# Nanobody substitutions at the surface of a cupin domain

The nanobody covered a patch of strands and loops on its target, a cupin type-2 domain-containing protein. The strands presented leucine, isoleucine and proline among polar neighbors, while the loops were largely polar or acidic. All structures and binding outcomes described here came from computation, and none was measured.

Target sequence: MKKLKATIHKFSGHWPLKLRWENQRSRDYHASHVSSVSETWLIGKPEGAENFAMRYYKVGEEGFSRKEQHPYDHGILILHGQGLVHLGDSDHPISQGDVVYIPADMEHQLINTSQEPLGFLCIIPARREKNGAVVWADENIVFD

Starting nanobody sequence: EVQLVESGGGLVQAGGSLRLSCVASGIISEKAALAWYRQPPGNERDWVATILRKRTFYADSVKGRFTVSRDNAKNTLYLQMNSLEPEDTATYYCWDDSRLIWGQGTLVTVSS

In silico complex, binder last:
Amino acid sequence: MKKLKATIHKFSGHWPLKLRWENQRSRDYHASHVSSVSETWLIGKPEGAENFAMRYYKVGEEGFSRKEQHPYDHGILILHGQGLVHLGDSDHPISQGDVVYIPADMEHQLINTSQEPLGFLCIIPARREKNGAVVWADENIVFD
Amino acid sequence: EVQLVESGGGLVQAGGSLRLSCVASGIISEKAALAWYRQPPGNERDWVATILRKRTFYADSVKGRFTVSRDNAKNTLYLQMNSLEPEDTATYYCWDDSRLIWGQGTLVTVSS
């Protein structure tokens, strides 16, 4: 019988400015229309996740995520900071403790409106079918 | 230490216009947002508009009617309100996202 394996990533940072976990996979985004964003993958393919992935995003001062839409939904929990979220044709303020559900195919962007970092957890499907094959959400990501 | 003082509220007929001002007693950071909120009678405070540098954002209910702007030399935030409707009746508050402070509010009443 297959042996189930759980994973614990121990928190090794400090709230709210230096969130870190043991064995974290992180990268800084350096692309057009993305400013001051880092991404940490907490749950994904290495953990054996089949249904969901979990990521921590940090958006620095004057920072914003890319304006995007995807064929899957997102669950977001704001861990610290202040911002705005673009959702379809609307904008909404967000702050620590807020939960944002983003339906599939809805255009979205998170924007830091303060001088403190905006940090949030983002949950997405761990994998999806593409052309008859299973593709993981963290496939082909190069981490620092 | 820094205070925000709103002004320009008053009574206006539906379809009319008002311009609100929010003057800060000190320098306001350009790296954080300034915003307008409003509290209708008997209701919670609702977001109206935000300005961050040159970018502006609006609640759906005011898009196309309200314009937020700032004058950094005067440490002043403005809200131009056009095509006013009775549902715009509220106390309007200024918010500084860098200091997390509110102004005292200015009342706008829109009569039918």

Residues are numbered sequentially along each chain, not by an antibody scheme. In the starting model, the binder's first complementarity-determining region (CDR1) lay against target loop residues Glu61, Glu62 and Thr113 to Gln115. CDR2 reached target Leu84, Asp91, Ile111 and Glu62, while CDR3 met Gln82, Thr113 and Ser114. The binder's framework also took part, through Trp47, Asp60 and Lys63. Each variant was made from the best design so far, called the template, and compared with it.

1. Ile28Thr, in CDR1, was favored by the calculation. Neither the hydrophobic isoleucine nor the smaller, polar threonine kept a steady hold on the target, so the contacts did not explain the gain. The variant became the template.

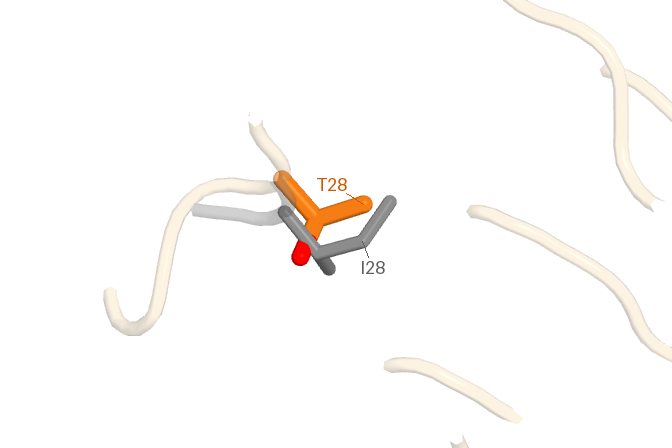
Ile28Thr, with the old side chain gray and the new one orange; target residues, blue in close-ups, were too distant to be drawn here. Only one of the repeated predictions is pictured each time, with dashes for its possible hydrogen bonds; the text goes by what most predictions agree on, which may be fewer bonds.

2. Ser29Ala + Phe57Lys was predicted to diminish binding greatly. In the template, CDR1 Ser29 hydrogen-bonded to target Gln115, and CDR2 Phe57 rested on target Leu84 and Ile111. The variant could not be placed reliably and was dropped. A charged lysine probably suited those hydrophobic side chains poorly, although removing the serine hydroxyl may also have mattered.

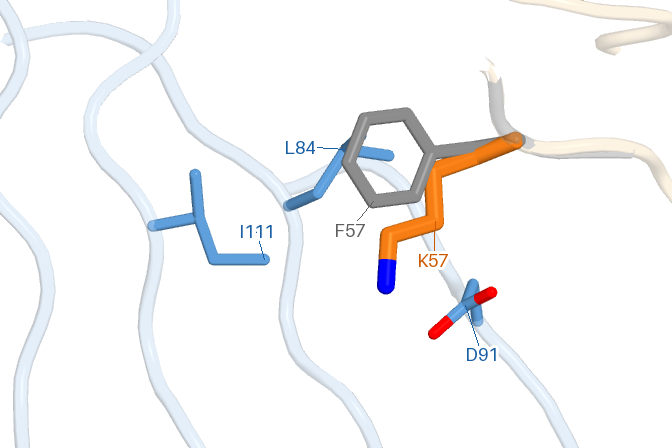
Phe57Lys laid onto the template's pose, beside target Leu84, Asp91 and Ile111.

3. With Phe57Trp + Asp97Tyr, predicted affinity was higher. Binder Trp57 lay against target Asp91 as well as Leu84 and Ile111. In CDR3, Tyr97 gave up the aspartate's hydrogen bond to target Thr113 but covered Gln82, Thr113 and Ser114. Elsewhere, binder Arg55 settled against target Phe64, and binder Leu100 eased away from Gln82. The larger aromatic side chains plausibly filled the interface better, though their contributions could not be separated. Both were carried forward.

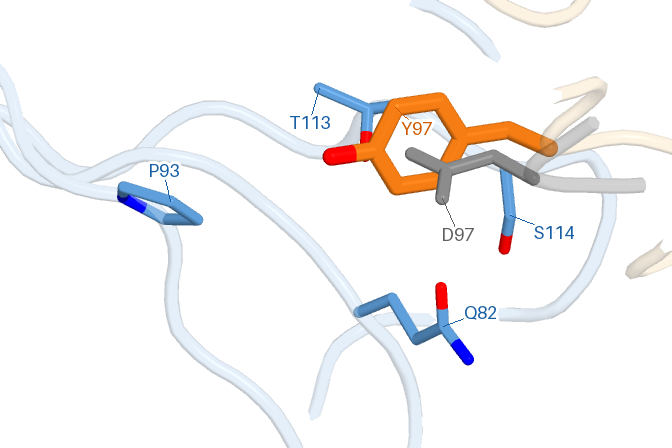
Asp97Tyr with target Gln82, Pro93, Thr113 and Ser114.

4. Trp57Phe + Tyr97Asp + Leu100Lys was expected to be a weaker binder. Phe57 lacked the tryptophan's contact with target Asp91, and Asp97 hydrogen-bonded to target Gln82 but no longer rested on Thr113. Binder Arg55 also left target Phe64. Lys100 only grazed target Gln82, as leucine had, along with Ser114 and Glu116. Undoing the aromatic substitutions was a likely cause of the decline, and the template stayed.

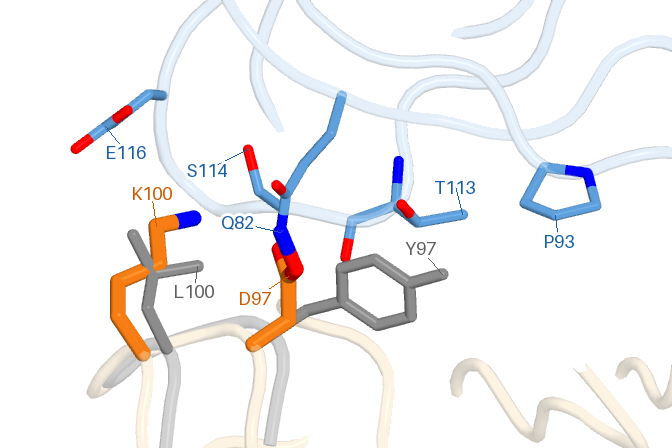
Tyr97Asp + Leu100Lys near target Gln82, Thr113, Ser114 and Glu116.

5. For Trp57Phe + Leu100Asp, predicted binding was much weaker. Template Trp57 had spanned target Leu84, Asp91 and Ile111, whereas Leu100 had only brushed Gln82. No dependable arrangement emerged for the variant, which was set aside. The smaller ring may have covered less surface, and an aspartate at position 100 may have been repelled by target Glu116.

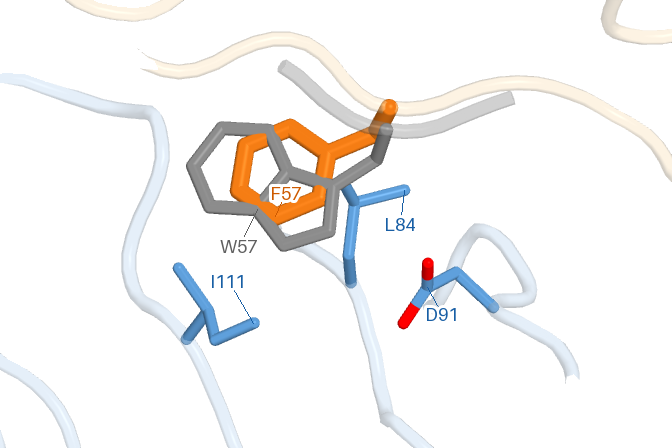
Trp57Phe beside target Leu84, Asp91 and Ile111.

6. Trp57Leu + Tyr97Asp + Ser98Thr was strongly disfavored by the calculation. It removed the rings that had covered target Leu84 and Ile111 at one site and Gln82, Thr113 and Ser114 at another, and it branched a CDR3 side chain lying lightly against target Gln115. The variant's position was uncertain, so lost aromatic packing was only a plausible explanation. The template was kept.

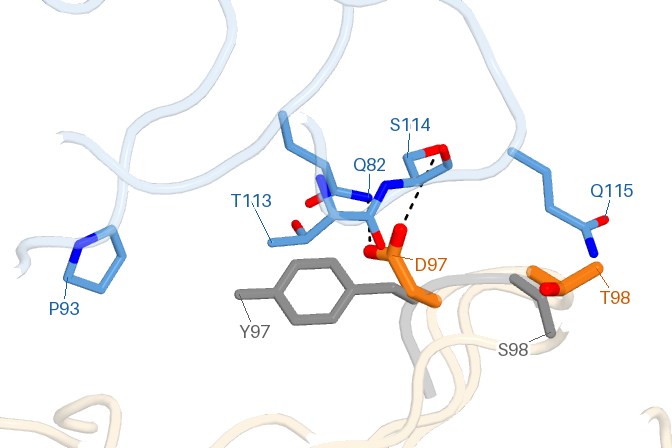
Tyr97Asp + Ser98Thr near target Gln82, Thr113, Ser114 and Gln115.

7. Ser29Asn + Trp57Phe lowered predicted affinity. Asn29 preserved the serine's hydrogen bond to target Gln115 but not its close packing there. Phe57 held target Leu84 and Ile111 while losing Asp91, and binder Arg55 again parted from target Phe64. The resemblance to variant 4 pointed toward position 57, without isolating it. Neither substitution was adopted here.

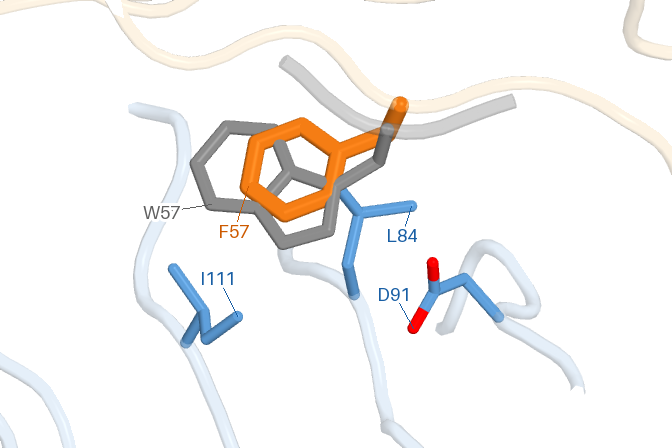
Trp57Phe with target Leu84, Asp91 and Ile111.

8. Ser98Thr + Leu100Ile was expected to be a far weaker binder. Before and after, binder position 98 just reached target Gln115 and position 100 just reached Gln82, so the contacts offered no explanation. Both new side chains branch at the beta carbon, which restricts the backbone and might have strained CDR3. The template was unchanged.

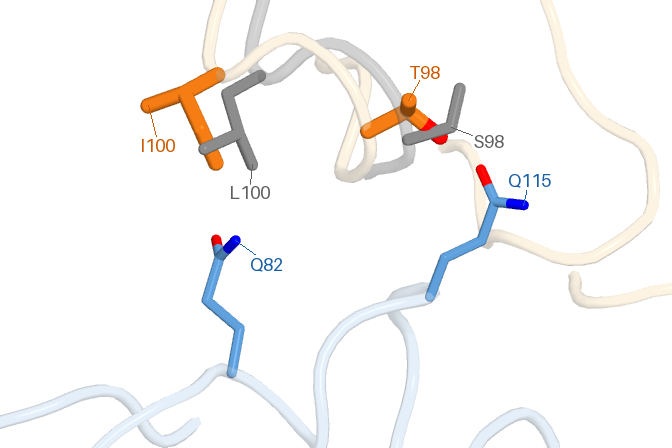
Ser98Thr + Leu100Ile beside target Gln82 and Gln115.

9. Leu52Pro + Tyr58Val + Tyr97Arg was predicted to diminish binding sharply. In the template's CDR2, Leu52 and Tyr58 had made only glancing contact with target Asn112 and Asp91, respectively, while Tyr97 sat firmly on Gln82, Thr113 and Ser114. The variant found no convincing placement and was discarded. Proline could have distorted CDR2, and a flexible, charged arginine may have been a poor replacement for the tyrosine ring.

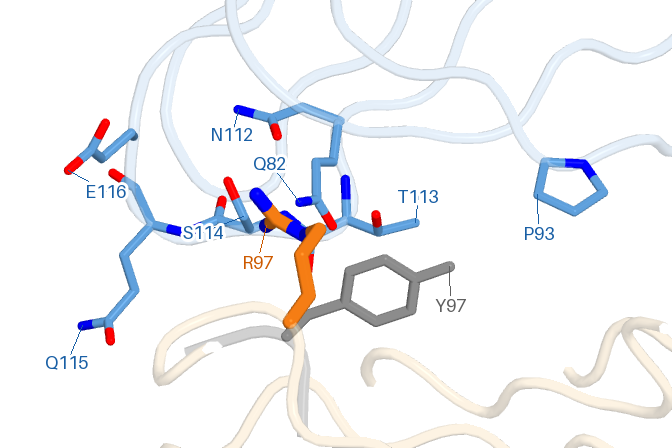
Tyr97Arg laid onto the template's pose, near target Gln82, Pro93 and Asn112 to Glu116.

10. With Arg53Lys + Leu100Val, predicted binding was weaker. CDR2 Lys53 retained the arginine's salt bridge to target Glu62, and Val100 skimmed target Gln82 as leucine had. These matching contacts left the decline unexplained. Arginine's broader charged group may have paired better with glutamate, or beta branching at position 100 may have carried a cost. The template stood.

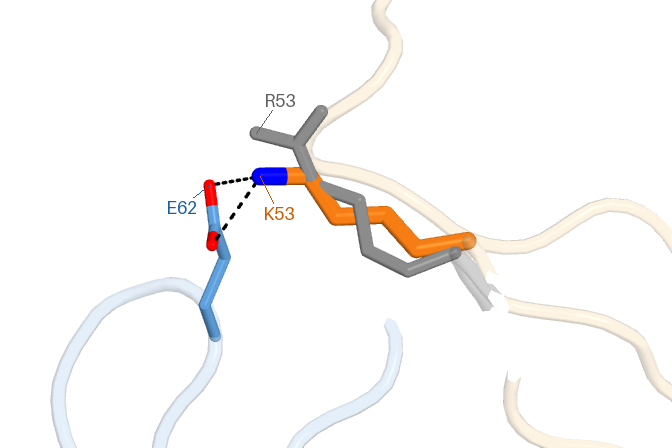
Arg53Lys beside target Glu62.

11. Lys31Tyr + Arg53Trp + Leu100Trp was heavily disfavored by the calculation. Template Lys31, in CDR1, had lain along target Glu61 and Glu62, Arg53 had paired with Glu62, and Leu100 had been marginal at Gln82. The variant gave no trustworthy complex and was not kept. Replacing positive charges with bulky rings beside an acidic loop was a likely liability, although Trp100 could have contributed.

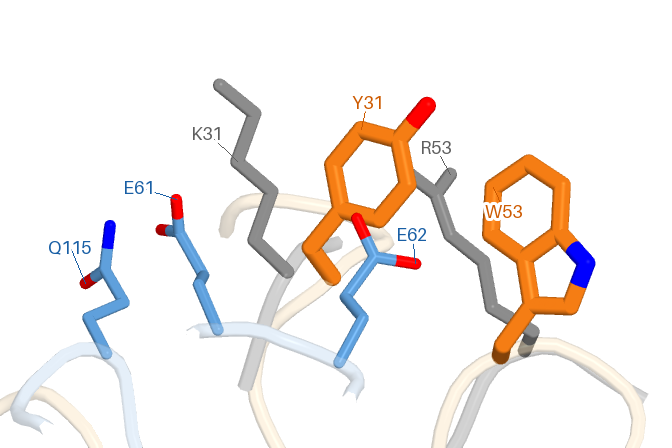
Lys31Tyr + Arg53Trp laid onto the template's pose, with target Glu61, Glu62 and Gln115.

12. For Tyr58Gly + Tyr97Trp + Leu100Tyr, predicted affinity was much lower. Gly58 lost the tyrosine's faint contact with target Asp91, and Trp97 kept target Gln82 but lost Thr113 and Ser114. Tyr100 pressed against Gln82 and hydrogen-bonded to it, so a new contact was no guarantee of a net gain. Tryptophan may have fitted the target loop poorly, and glycine may have loosened CDR2. The template remained.

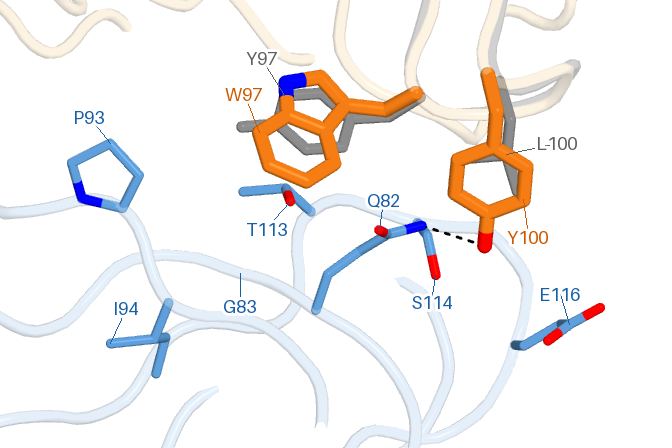
Tyr97Trp + Leu100Tyr near target Gln82, Pro93, Thr113, Ser114 and Glu116.

13. Ser29Asn + Ser98Ala + Leu100Lys was predicted to boost binding. Asn29 lost the serine's hydrogen bond to target Gln115, but position 98, previously only in light contact, now bonded to Gln115 through its backbone. Lys100 brushed target Glu116 as well as Gln82, and binder Lys31 gained a salt bridge to target Glu61. The new polar pairings and added positive charge plausibly suited this acidic surface, though no substitution was tested alone. All three entered the template.

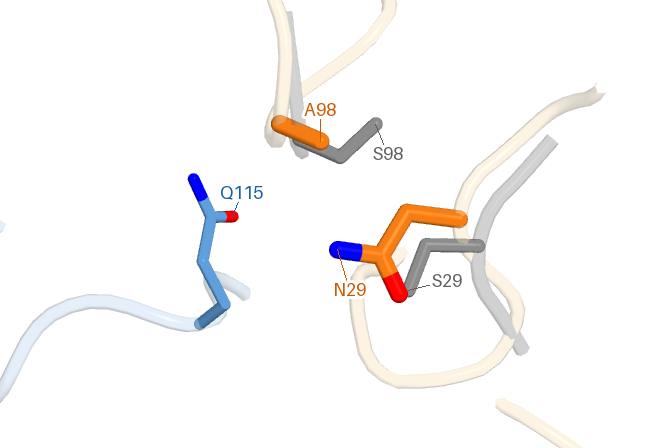
Ser29Asn + Ser98Ala beside target Gln115.

14. Trp57Phe, on its own, made predicted binding far weaker. Phenylalanine still met target Leu84, Asp91 and Ile111, but contacts shifted elsewhere. Binder Lys31 lost target Glu61, including the salt bridge, and binder Ala32 left Ser114, while binder Leu52 and Ala98 gained packing against Glu62 and Gln115, respectively. This isolated the value of tryptophan, whose larger ring may have helped seat the whole nanobody. Trp57 was retained.

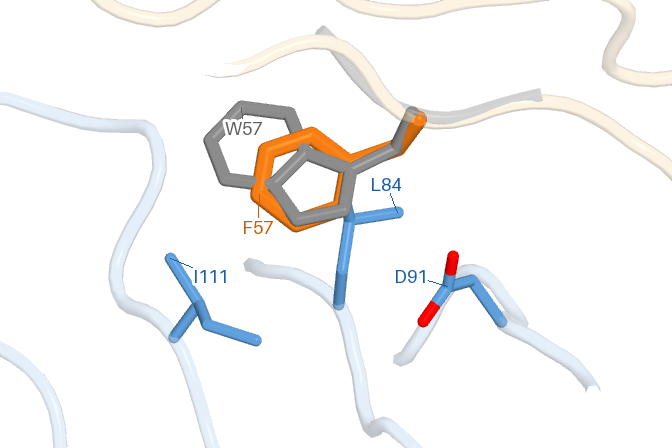
Trp57Phe next to target Leu84, Asp91 and Ile111.

15. Ala33Pro was expected to be a much weaker binder. CDR1 Ala33 had nestled against target Thr113, with a hydrogen bond joining their backbones. The variant could not be positioned with confidence and was rejected. Proline lacks an amide hydrogen and constrains the chain, so it probably disrupted that backbone pairing or the shape supporting it.

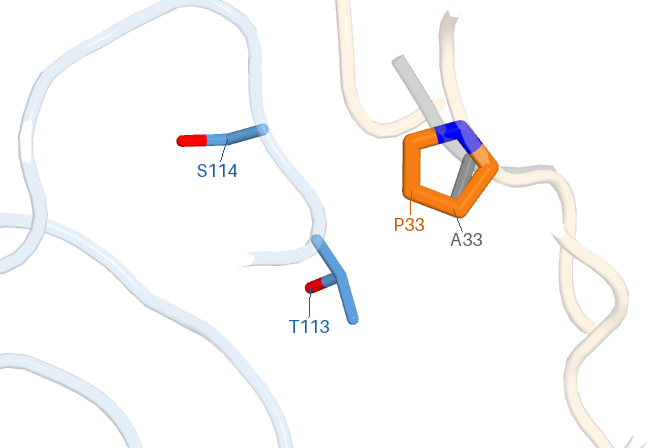
Ala33Pro beside target Thr113 and Ser114.

The best design overall was variant 13, which carried Ile28Thr + Ser29Asn + Phe57Trp + Asp97Tyr + Ser98Ala + Leu100Lys. Its predicted binding was far stronger than that of the starting nanobody, and its interface was modelled with confidence.

Final nanobody sequence: EVQLVESGGGLVQAGGSLRLSCVASGITNEKAALAWYRQPPGNERDWVATILRKRTWYADSVKGRFTVSRDNAKNTLYLQMNSLEPEDTATYYCWDYARKIWGQGTLVTVSS

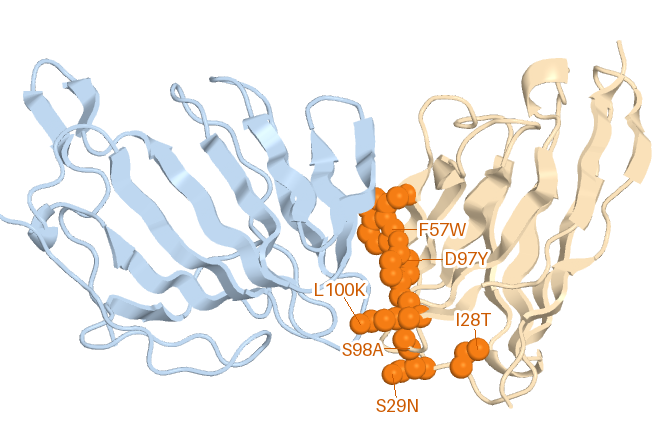
The whole final complex, with the target pale blue, the binder pale orange and the side chains that differ from the start as orange spheres.

On this target, the predictions favored aromatic packing bordered by positive charge. At binder position 57, over target Leu84, Asp91 and Ile111, tryptophan was clearly preferred to phenylalanine, and binder Trp47 and Thr50 shared that strand surface. Tyrosine appeared to suit position 97, across target Gln82, Thr113 and Ser114, although it was only ever changed in combination. Binder Lys31 and Arg53 supplied positive partners for target Glu61 and Glu62, and Arg55 leaned on target Phe64. Small alanines at binder positions 33 and 98 accompanied backbone hydrogen bonds to target Thr113 and Gln115. Framework Asp60 and Lys63 bonded to target Ser90 and the backbone of Asp89, but were never varied.

The predictions argued most directly against proline at binder position 33 and a smaller ring at 57. Less certainly, because the substitutions came in groups, they disfavored lysine or leucine at 57, charged residues or tryptophan at 97, bulky aromatics in place of the basic residues at 31 and 53, aspartate at 100, and beta-branched side chains at 98 and 100.